Scientist: The target is TATA-box-binding protein from the TACK group: MMLGELAIKIENVVASGALKNKIDLNAVIKMFPEAEYRPKKFPGVILRVKQPTATFLIFCSGKIVCVGAGSEREAETALRKLIRRLEDGGVLIAGEPDIQIKNVVASANLGGSVDLLRLYESTREMRGRVMYEPDQFPGLIYRMERPRAVLLIYSNGRLVCVGARREKDVHDAILKIHHELETKKLIYRG

The starting binder is a nanobody, numbered sequentially along its chain: EVQLVESGGGTVQPGGSLRLSCEVSGTDFRPILMGWDRQAPGKQRELVATISSRSKTTYADSVKGRFAISRDKDKNTVYLEMNNLKPEDTAVYYCDVLYGSKKSKLPNKSWGQGTQVTVSS

The predicted pose of the binder on its target:
Amino acid sequence: MMLGELAIKIENVVASGALKNKIDLNAVIKMFPEAEYRPKKFPGVILRVKQPTATFLIFCSGKIVCVGAGSEREAETALRKLIRRLEDGGVLIAGEPDIQIKNVVASANLGGSVDLLRLYESTREMRGRVMYEPDQFPGLIYRMERPRAVLLIYSNGRLVCVGARREKDVHDAILKIHHELETKKLIYRG
Amino acid sequence: EVQLVESGGGTVQPGGSLRLSCEVSGTDFRPILMGWDRQAPGKQRELVATISSRSKTTYADSVKGRFAISRDKDKNTVYLEMNNLKPEDTAVYYCDVLYGSKKSKLPNKSWGQGTQVTVSS
Repeated sequence: MMLGELAIKIENVVASGALKNKIDLNAVIKMFPEAEYRPKKFPGVILRVKQPTATFLIFCSGKIVCVGAGSEREAETALRKLIRRLEDGGVLIAGEPDIQIKNVVASANLGGSVDLLRLYESTREMRGRVMYEPDQFPGLIYRMERPRAVLLIYSNGRLVCVGARREKDVHDAILKIHHELETKKLIYRG
Repeated sequence: EVQLVESGGGTVQPGGSLRLSCEVSGTDFRPILMGWDRQAPGKQRELVATISSRSKTTYADSVKGRFAISRDKDKNTVYLEMNNLKPEDTAVYYCDVLYGSKKSKLPNKSWGQGTQVTVSS
């Protein structure tokens, strides 16, 4: 039976917009004096905003990346707002931008500890998709195909889900791994 | 943010070889797992190969013995050497990295825009 103890939290949504034209980064810096542009270190302008809180990476190629949003809707809204501000400030915007969700990062709790070695051993048939090298990374890395996501499973019962492109896929992936662990009796609550 | 740029794709005849490269740039990141996925037209994206920070490699069954993944520790660059290429290897190949950072306690994943590999006579 499903319990509310999973406490799934969307931690970060990354979205991108691709403009049909190049962006004059010097113009962007003039519009936003608080922006950071250190091309020897990073090829894009870094612009941090509040309401909603997000960070934009703006590239001369016309690519704009939004990181740090709390939802798919927040990420898309923030990108559209920035693009309008650029246009209002005189940056040429050709055509409709192509906005896509690129990554959804989430965390959850299984409500108990997990024997990662037993989990690893129980997944031998998943060659190439399950990795457990605790001397290099303390969690077990589980690459799920359906839905496509990567689950990081820690012995204290924490999960991190990365690489999903939809919030629904995060929820489905976390529920699916939780069911597998429960069926295999790998979650210890005592 | 971490950026990945793939290169080395192209068109080859069956039995041919290609070497893909992926340059990873960014600040404050530590690679945990790097790899290559591919997506053929009309198909789902599939795992091809991975390499860990200790250079442990894994491969999809369809490419074992023909493909080799490696990395250059000094440059944050990952390579995929593809030998004895077959028409079914035709796809867009994507590099990805699972990484940590000092600034964030959450691991994260990034991927590139892909490079086309076409195997046809």

Colleague: All structures and binding outcomes here are computer predictions, not measurements.

Scientist: The first round makes p.Arg54His in the binder's CDR2. The arginine lies against target Asp135 and Gln136, forming a salt bridge with the aspartate. What happens?

Colleague: It is predicted to diminish binding. Histidine hydrogen-bonds to Gln136 but gives up the salt bridge and the contact with Asp135, which may explain the cost.

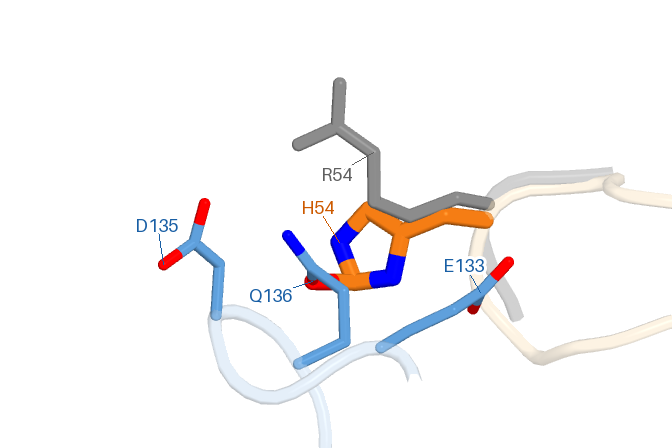
Substitution p.Arg54His is shown near target Glu133, Asp135 and Gln136, with the old side chain gray, the new one orange and target residues blue. These views use one predicted model apiece and draw its polar contacts as dashes; the text follows the consensus of the predictions, so the two can differ.

Scientist: And p.Lys109Ile in CDR3? The lysine touches target Val150 and Val162, sits near Arg143, and makes a backbone hydrogen bond to Asn103.

Colleague: A predicted gain, so this becomes the parent sequence for further substitutions. Isoleucine keeps the backbone bond and the Val162 contact. It probably helps by removing a positive charge beside Arg143 while suiting the nonpolar surface.

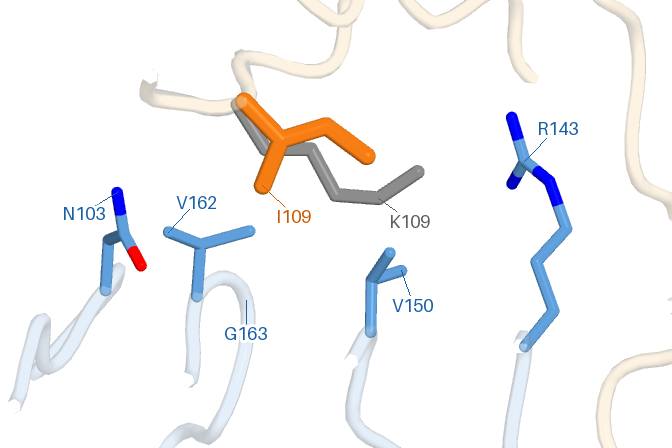
Substitution p.Lys109Ile is shown with target Asn103, Arg143, Val150 and Val162.

Scientist: What about p.Thr50Phe with p.Ile109Thr? Binder Thr50 only grazes target Gly128, Met131 and Arg143, while Ile109 contacts target Asn103 and Val162.

Colleague: Together they bring a large predicted loss. Phe50 rests on Met131, Thr109 keeps Val162 but loses the backbone bond, and the nanobody shifts. Added bulk at 50 or polarity at 109 could be responsible.

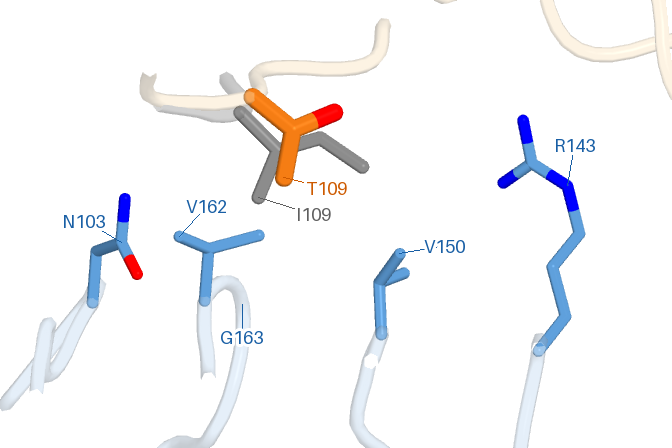
Substitution p.Ile109Thr is shown with target Asn103, Val150 and Val162.

Scientist: Suppose that isoleucine, with the same contacts, is shortened by p.Ile109Val?

Colleague: Predicted binding diminishes. Valine still touches target Val162, but the backbone bond to Asn103 disappears. Isoleucine's extra carbon may seat the loop better.

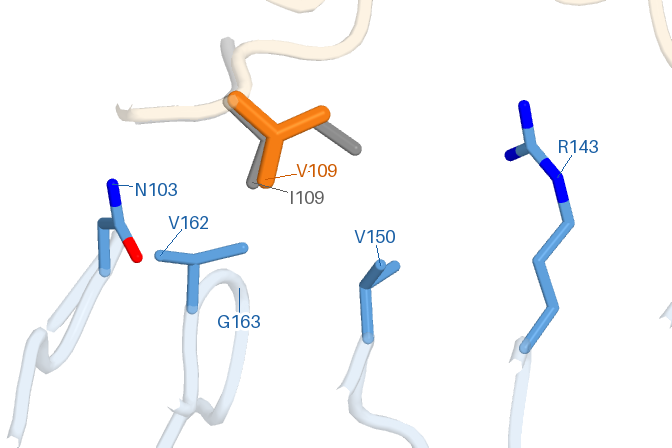
Substitution p.Ile109Val is shown with target Asn103, Val150 and Val162.

Scientist: Binder Asn108 in CDR3 also hydrogen-bonds to target Asn103. How does p.Asn108Gln fare?

Colleague: It gives a predicted loss. Glutamine finds no lasting contact with the target. It carries the same amide, so the extra length probably puts that group out of position.

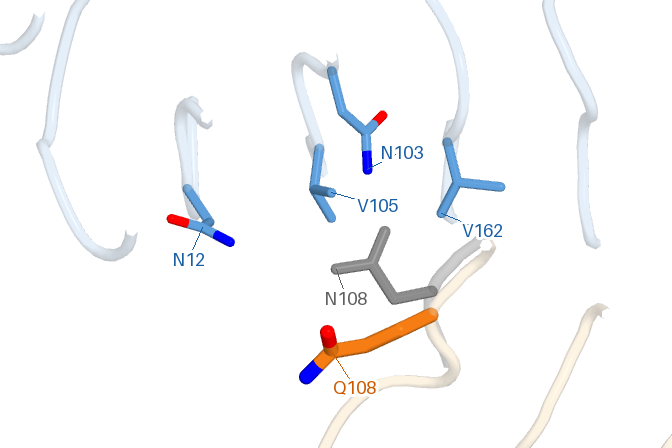
Substitution p.Asn108Gln is shown with target Asn12, Asn103 and Val105.

Scientist: Its neighbour Pro107 rests against target Phe137 and Leu152. What does p.Pro107Phe do?

Colleague: It is predicted to diminish binding. Phenylalanine touches the same pair, but binder Leu106 loses contact with target Val160. Proline's rigidity may help shape this stretch of CDR3.

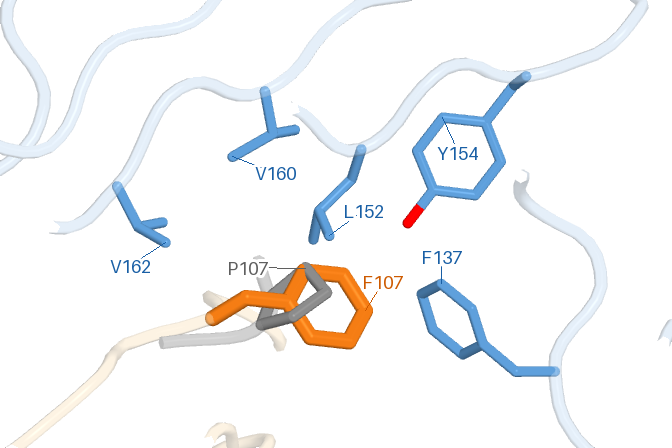
Substitution p.Pro107Phe is shown with target Phe137, Leu152 and Val160.

Scientist: And p.Leu98Tyr, where the CDR3 leucine nestles against target Ile141 and Leu152?

Colleague: The result is a predicted loss. Tyrosine keeps both contacts and adds a hydrogen bond to target Arg143, but the nanobody moves and contacts elsewhere rearrange. The larger ring probably fits only by displacing the binder.

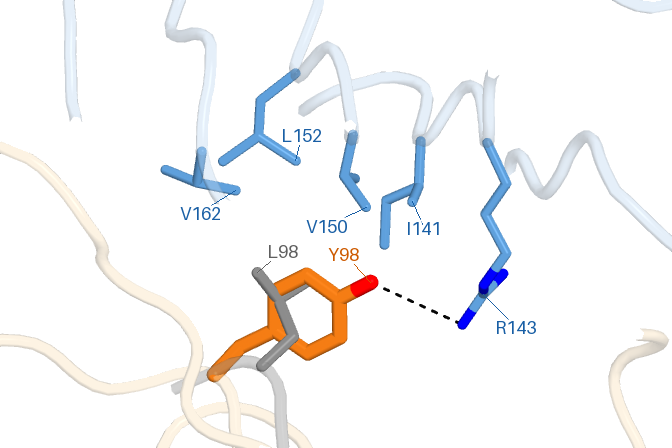
Substitution p.Leu98Tyr is shown with target Ile141, Arg143 and Leu152.

Scientist: In the parent sequence, Ser52 of CDR2 just brushes target Glu133. What follows from p.Ser52Asp?

Colleague: Binding is predicted to diminish. Aspartate hydrogen-bonds to target Gln136, but it also brings negative charge near Glu133, which plausibly outweighs that bond.

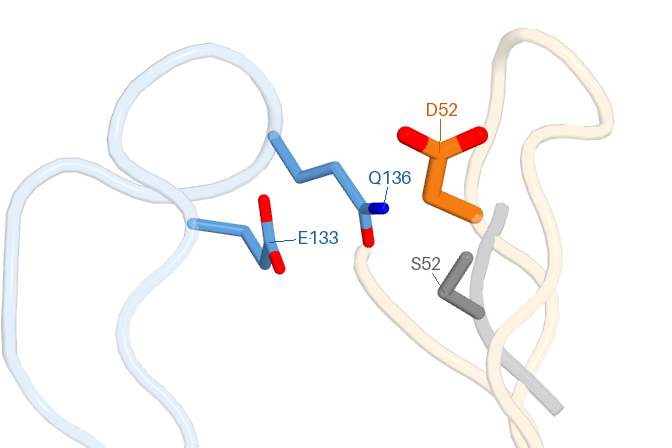
Substitution p.Ser52Asp is shown with target Glu133 and Gln136.

Scientist: Back in CDR3, Leu106 touches target Glu11 and Val160. How about p.Leu106Asp?

Colleague: Predicted binding is essentially unchanged, and leucine stays. Aspartate keeps the Val160 contact and forms a salt bridge with target Arg158, perhaps making up for the lost nonpolar surface.

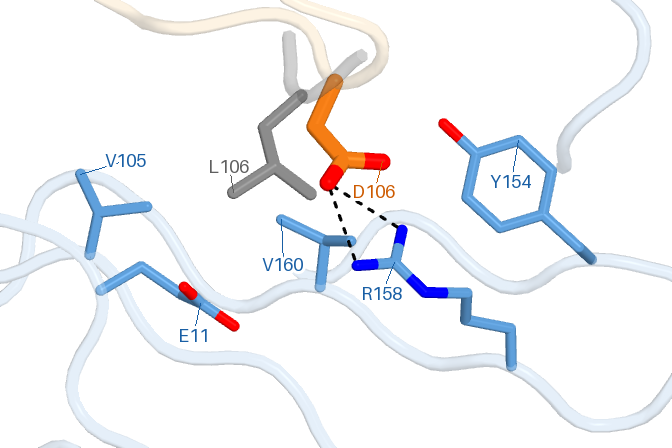
Substitution p.Leu106Asp is shown with target Glu11, Arg158 and Val160.

Scientist: The next round makes p.Thr58Gly in CDR2. The threonine has only glancing contact with target Arg127, Gly128 and Met131.

Colleague: That is predicted to boost binding, and Gly58 joins the parent sequence. Glycine itself hardly meets the target, but binder Thr50 now reaches target Arg143, binder Arg54 touches target Glu133, and binder Lys56 hydrogen-bonds to target Tyr120. Removing the side chain may let CDR2 settle closer.

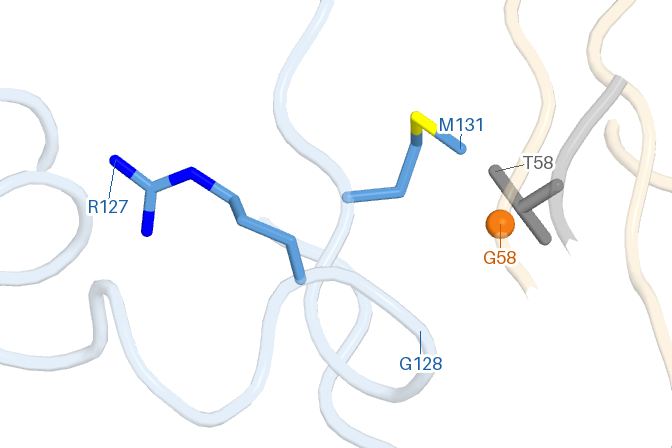
Substitution p.Thr58Gly is shown with target Arg127, Gly128 and Met131.

Scientist: What of p.Leu33Gln with p.Lys56Arg? Leu33 in CDR1 lies on target Met131 and Ile141. Lys56 in CDR2 bonds to target Tyr120 and touches Met131 and Glu133.

Colleague: The pair yields a predicted gain, and both enter the parent sequence. Gln33 keeps Ile141 and hydrogen-bonds to target Arg143, while Arg56 trades the Tyr120 bond for a salt bridge with Glu133. Either new polar pairing could account for it.

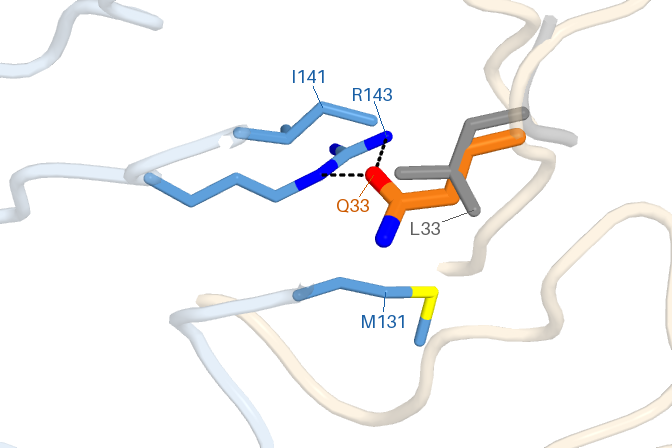
Substitution p.Leu33Gln is shown with target Met131, Ile141 and Arg143.

Scientist: Then p.Ser52Lys with p.Ile109Phe? Binder Ser52 now touches target Met131 and hydrogen-bonds to Glu133, and Ile109 rests on target Val162.

Colleague: Predicted binding diminishes sharply. Lys52 forms a salt bridge with Glu133, and Phe109 spreads over target Val150, Val162 and Gly163. However, binder Arg54 loses its bridge to target Asp135, and binder Pro107 leaves target Phe137. Either larger side chain might be disturbing its neighbours.

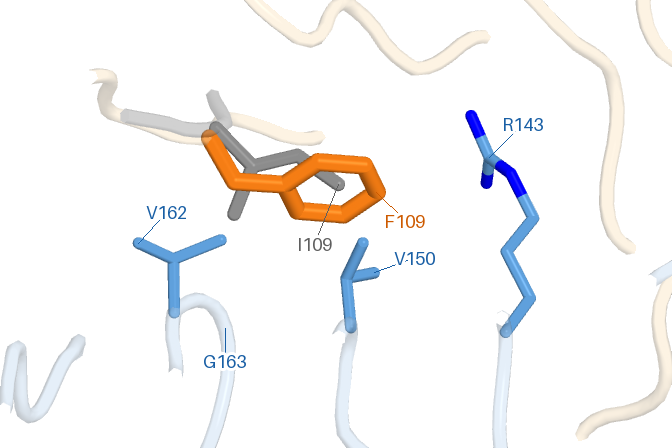
Substitution p.Ile109Phe is shown with target Val150, Val162 and Gly163.

Scientist: How do p.Arg54Tyr and p.Asp96Glu fare together? Arg54 touches target Glu133 and Gln136 and pairs with Asp135. Asp96 in CDR3 forms a salt bridge with target Arg143.

Colleague: The prediction stays about level, so neither is kept. Glu96 preserves its bridge. Tyr54 touches the same three residues as arginine and hydrogen-bonds to Gln136. Histidine covered only Gln136, so breadth of contact may matter here as much as charge.

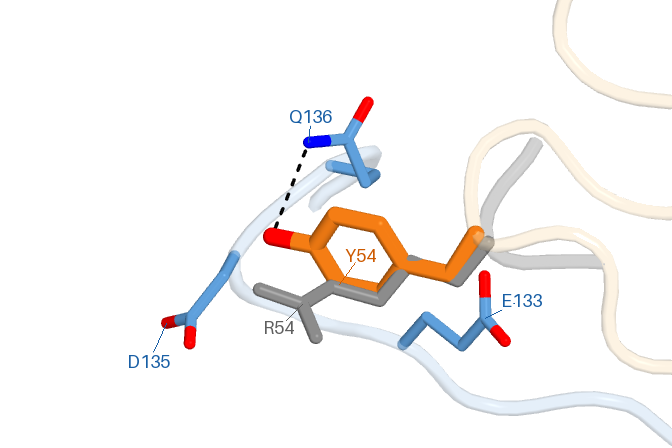
Substitution p.Arg54Tyr is shown with target Glu133, Asp135 and Gln136.

Scientist: And p.Arg56Lys with p.Tyr59Ile? Arg56 pairs with target Glu133, while Tyr59, also in CDR2, scarcely reaches target Gly128.

Colleague: There is no appreciable predicted change, and the parent sequence stands. Lys56 touches Glu133 and regains its bond to target Tyr120, while Ile59 remains peripheral. This hints that Gln33 drove the earlier gain, though the substitution at 59 prevents a clean comparison.

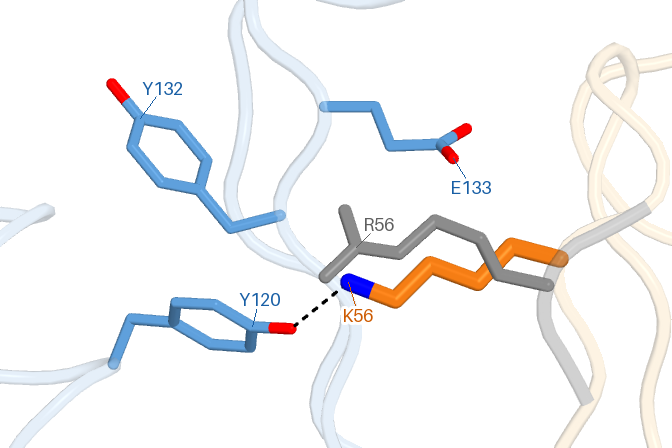
Substitution p.Arg56Lys is shown with target Tyr120, Tyr132 and Glu133.

Scientist: What about p.Ser52Lys with p.Asn108Leu? The serine touches target Met131 and hydrogen-bonds to Glu133, and the asparagine bonds to target Asn103.

Colleague: This round shows a large predicted loss. Lys52 again bridges to Glu133, while Leu108 loses the Asn103 bond and only skims target Asn12. The missing bond and crowding by lysine are both plausible causes, but neither substitution appears alone.

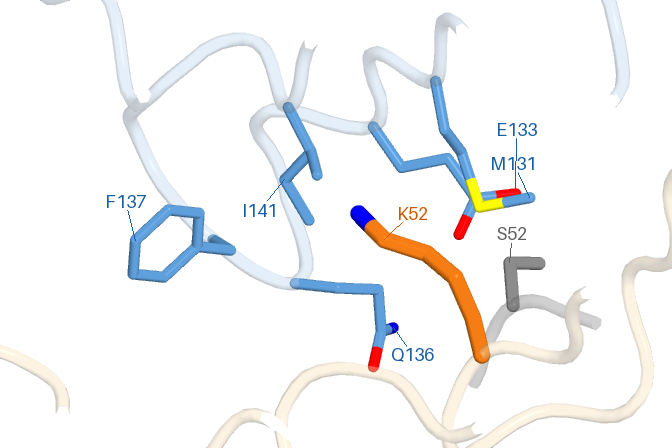
Substitution p.Ser52Lys is shown with target Met131, Glu133 and Phe137.

Scientist: Binder Thr50 in CDR2 now hydrogen-bonds to the backbone of target Gly128 and leans on Arg143. What does p.Thr50His do?

Colleague: It leaves predicted binding about the same, so threonine stays. Histidine makes both contacts too, which probably explains the tolerance.

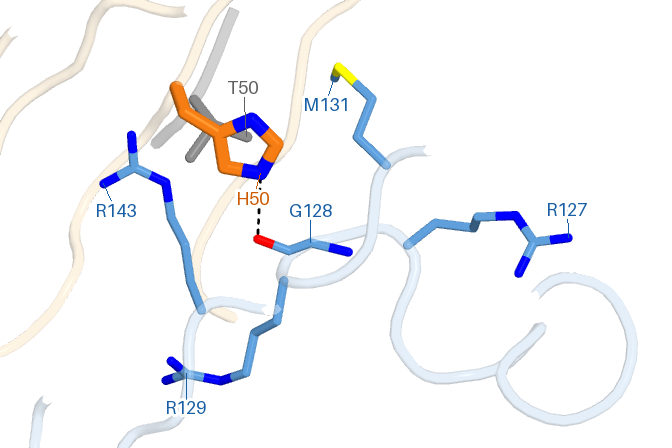
Substitution p.Thr50His is shown with target Gly128, Met131 and Arg143.

Scientist: Which design comes out best overall?

Colleague: The one carrying p.Leu33Gln, p.Lys56Arg, p.Thr58Gly and p.Lys109Ile. It shows a large predicted gain over the start, with a confidently modelled interface. Its sequence is: EVQLVESGGGTVQPGGSLRLSCEVSGTDFRPIQMGWDRQAPGKQRELVATISSRSRTGYADSVKGRFAISRDKDKNTVYLEMNNLKPEDTAVYYCDVLYGSKKSKLPNISWGQGTQVTVSS

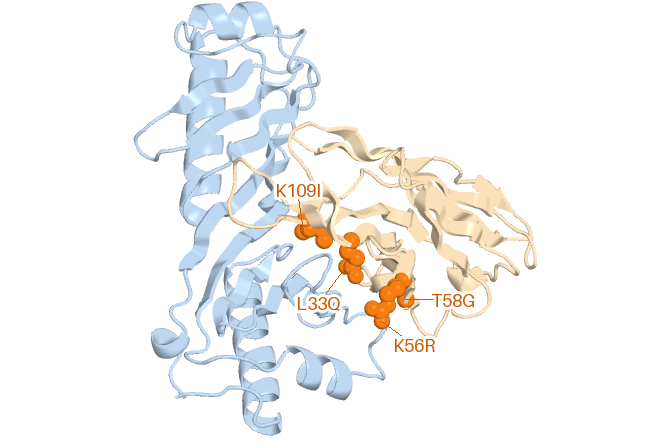
The whole final complex is shown with the target pale blue, the binder pale orange and side chains that differ from the start as orange spheres.

Scientist: So what does this target want from a binder?

Colleague: The predictions favor moderately sized nonpolar side chains in CDR3: Leu98 on target Ile141 and Leu152, Pro107 on target Phe137 and Leu152, and Ile109 on target Val162. Beside them, binder Asn108 has the reach to hydrogen-bond to target Asn103.

Around that core, they favor polar partners for the target's charges. Binder Gln33 and Asp96 meet target Arg143, and framework Asp37 pairs with target Arg148. In CDR2, a small Ser52 and the long Arg54 and Arg56 engage the acidic patch of target Glu133 and Asp135, while Gly58 seems to let the loop settle. Binder positions 50, 56 and 106 accept some alternatives that preserve or replace their contacts.

They disfavor aromatic rings at binder positions 98 and 107, lysine or valine at 109, glutamine at 108, histidine at 54 and aspartate at 52, where lysine is also suspect. A new hydrogen bond or salt bridge is no guarantee of a predicted gain, especially when the surrounding fit suffers.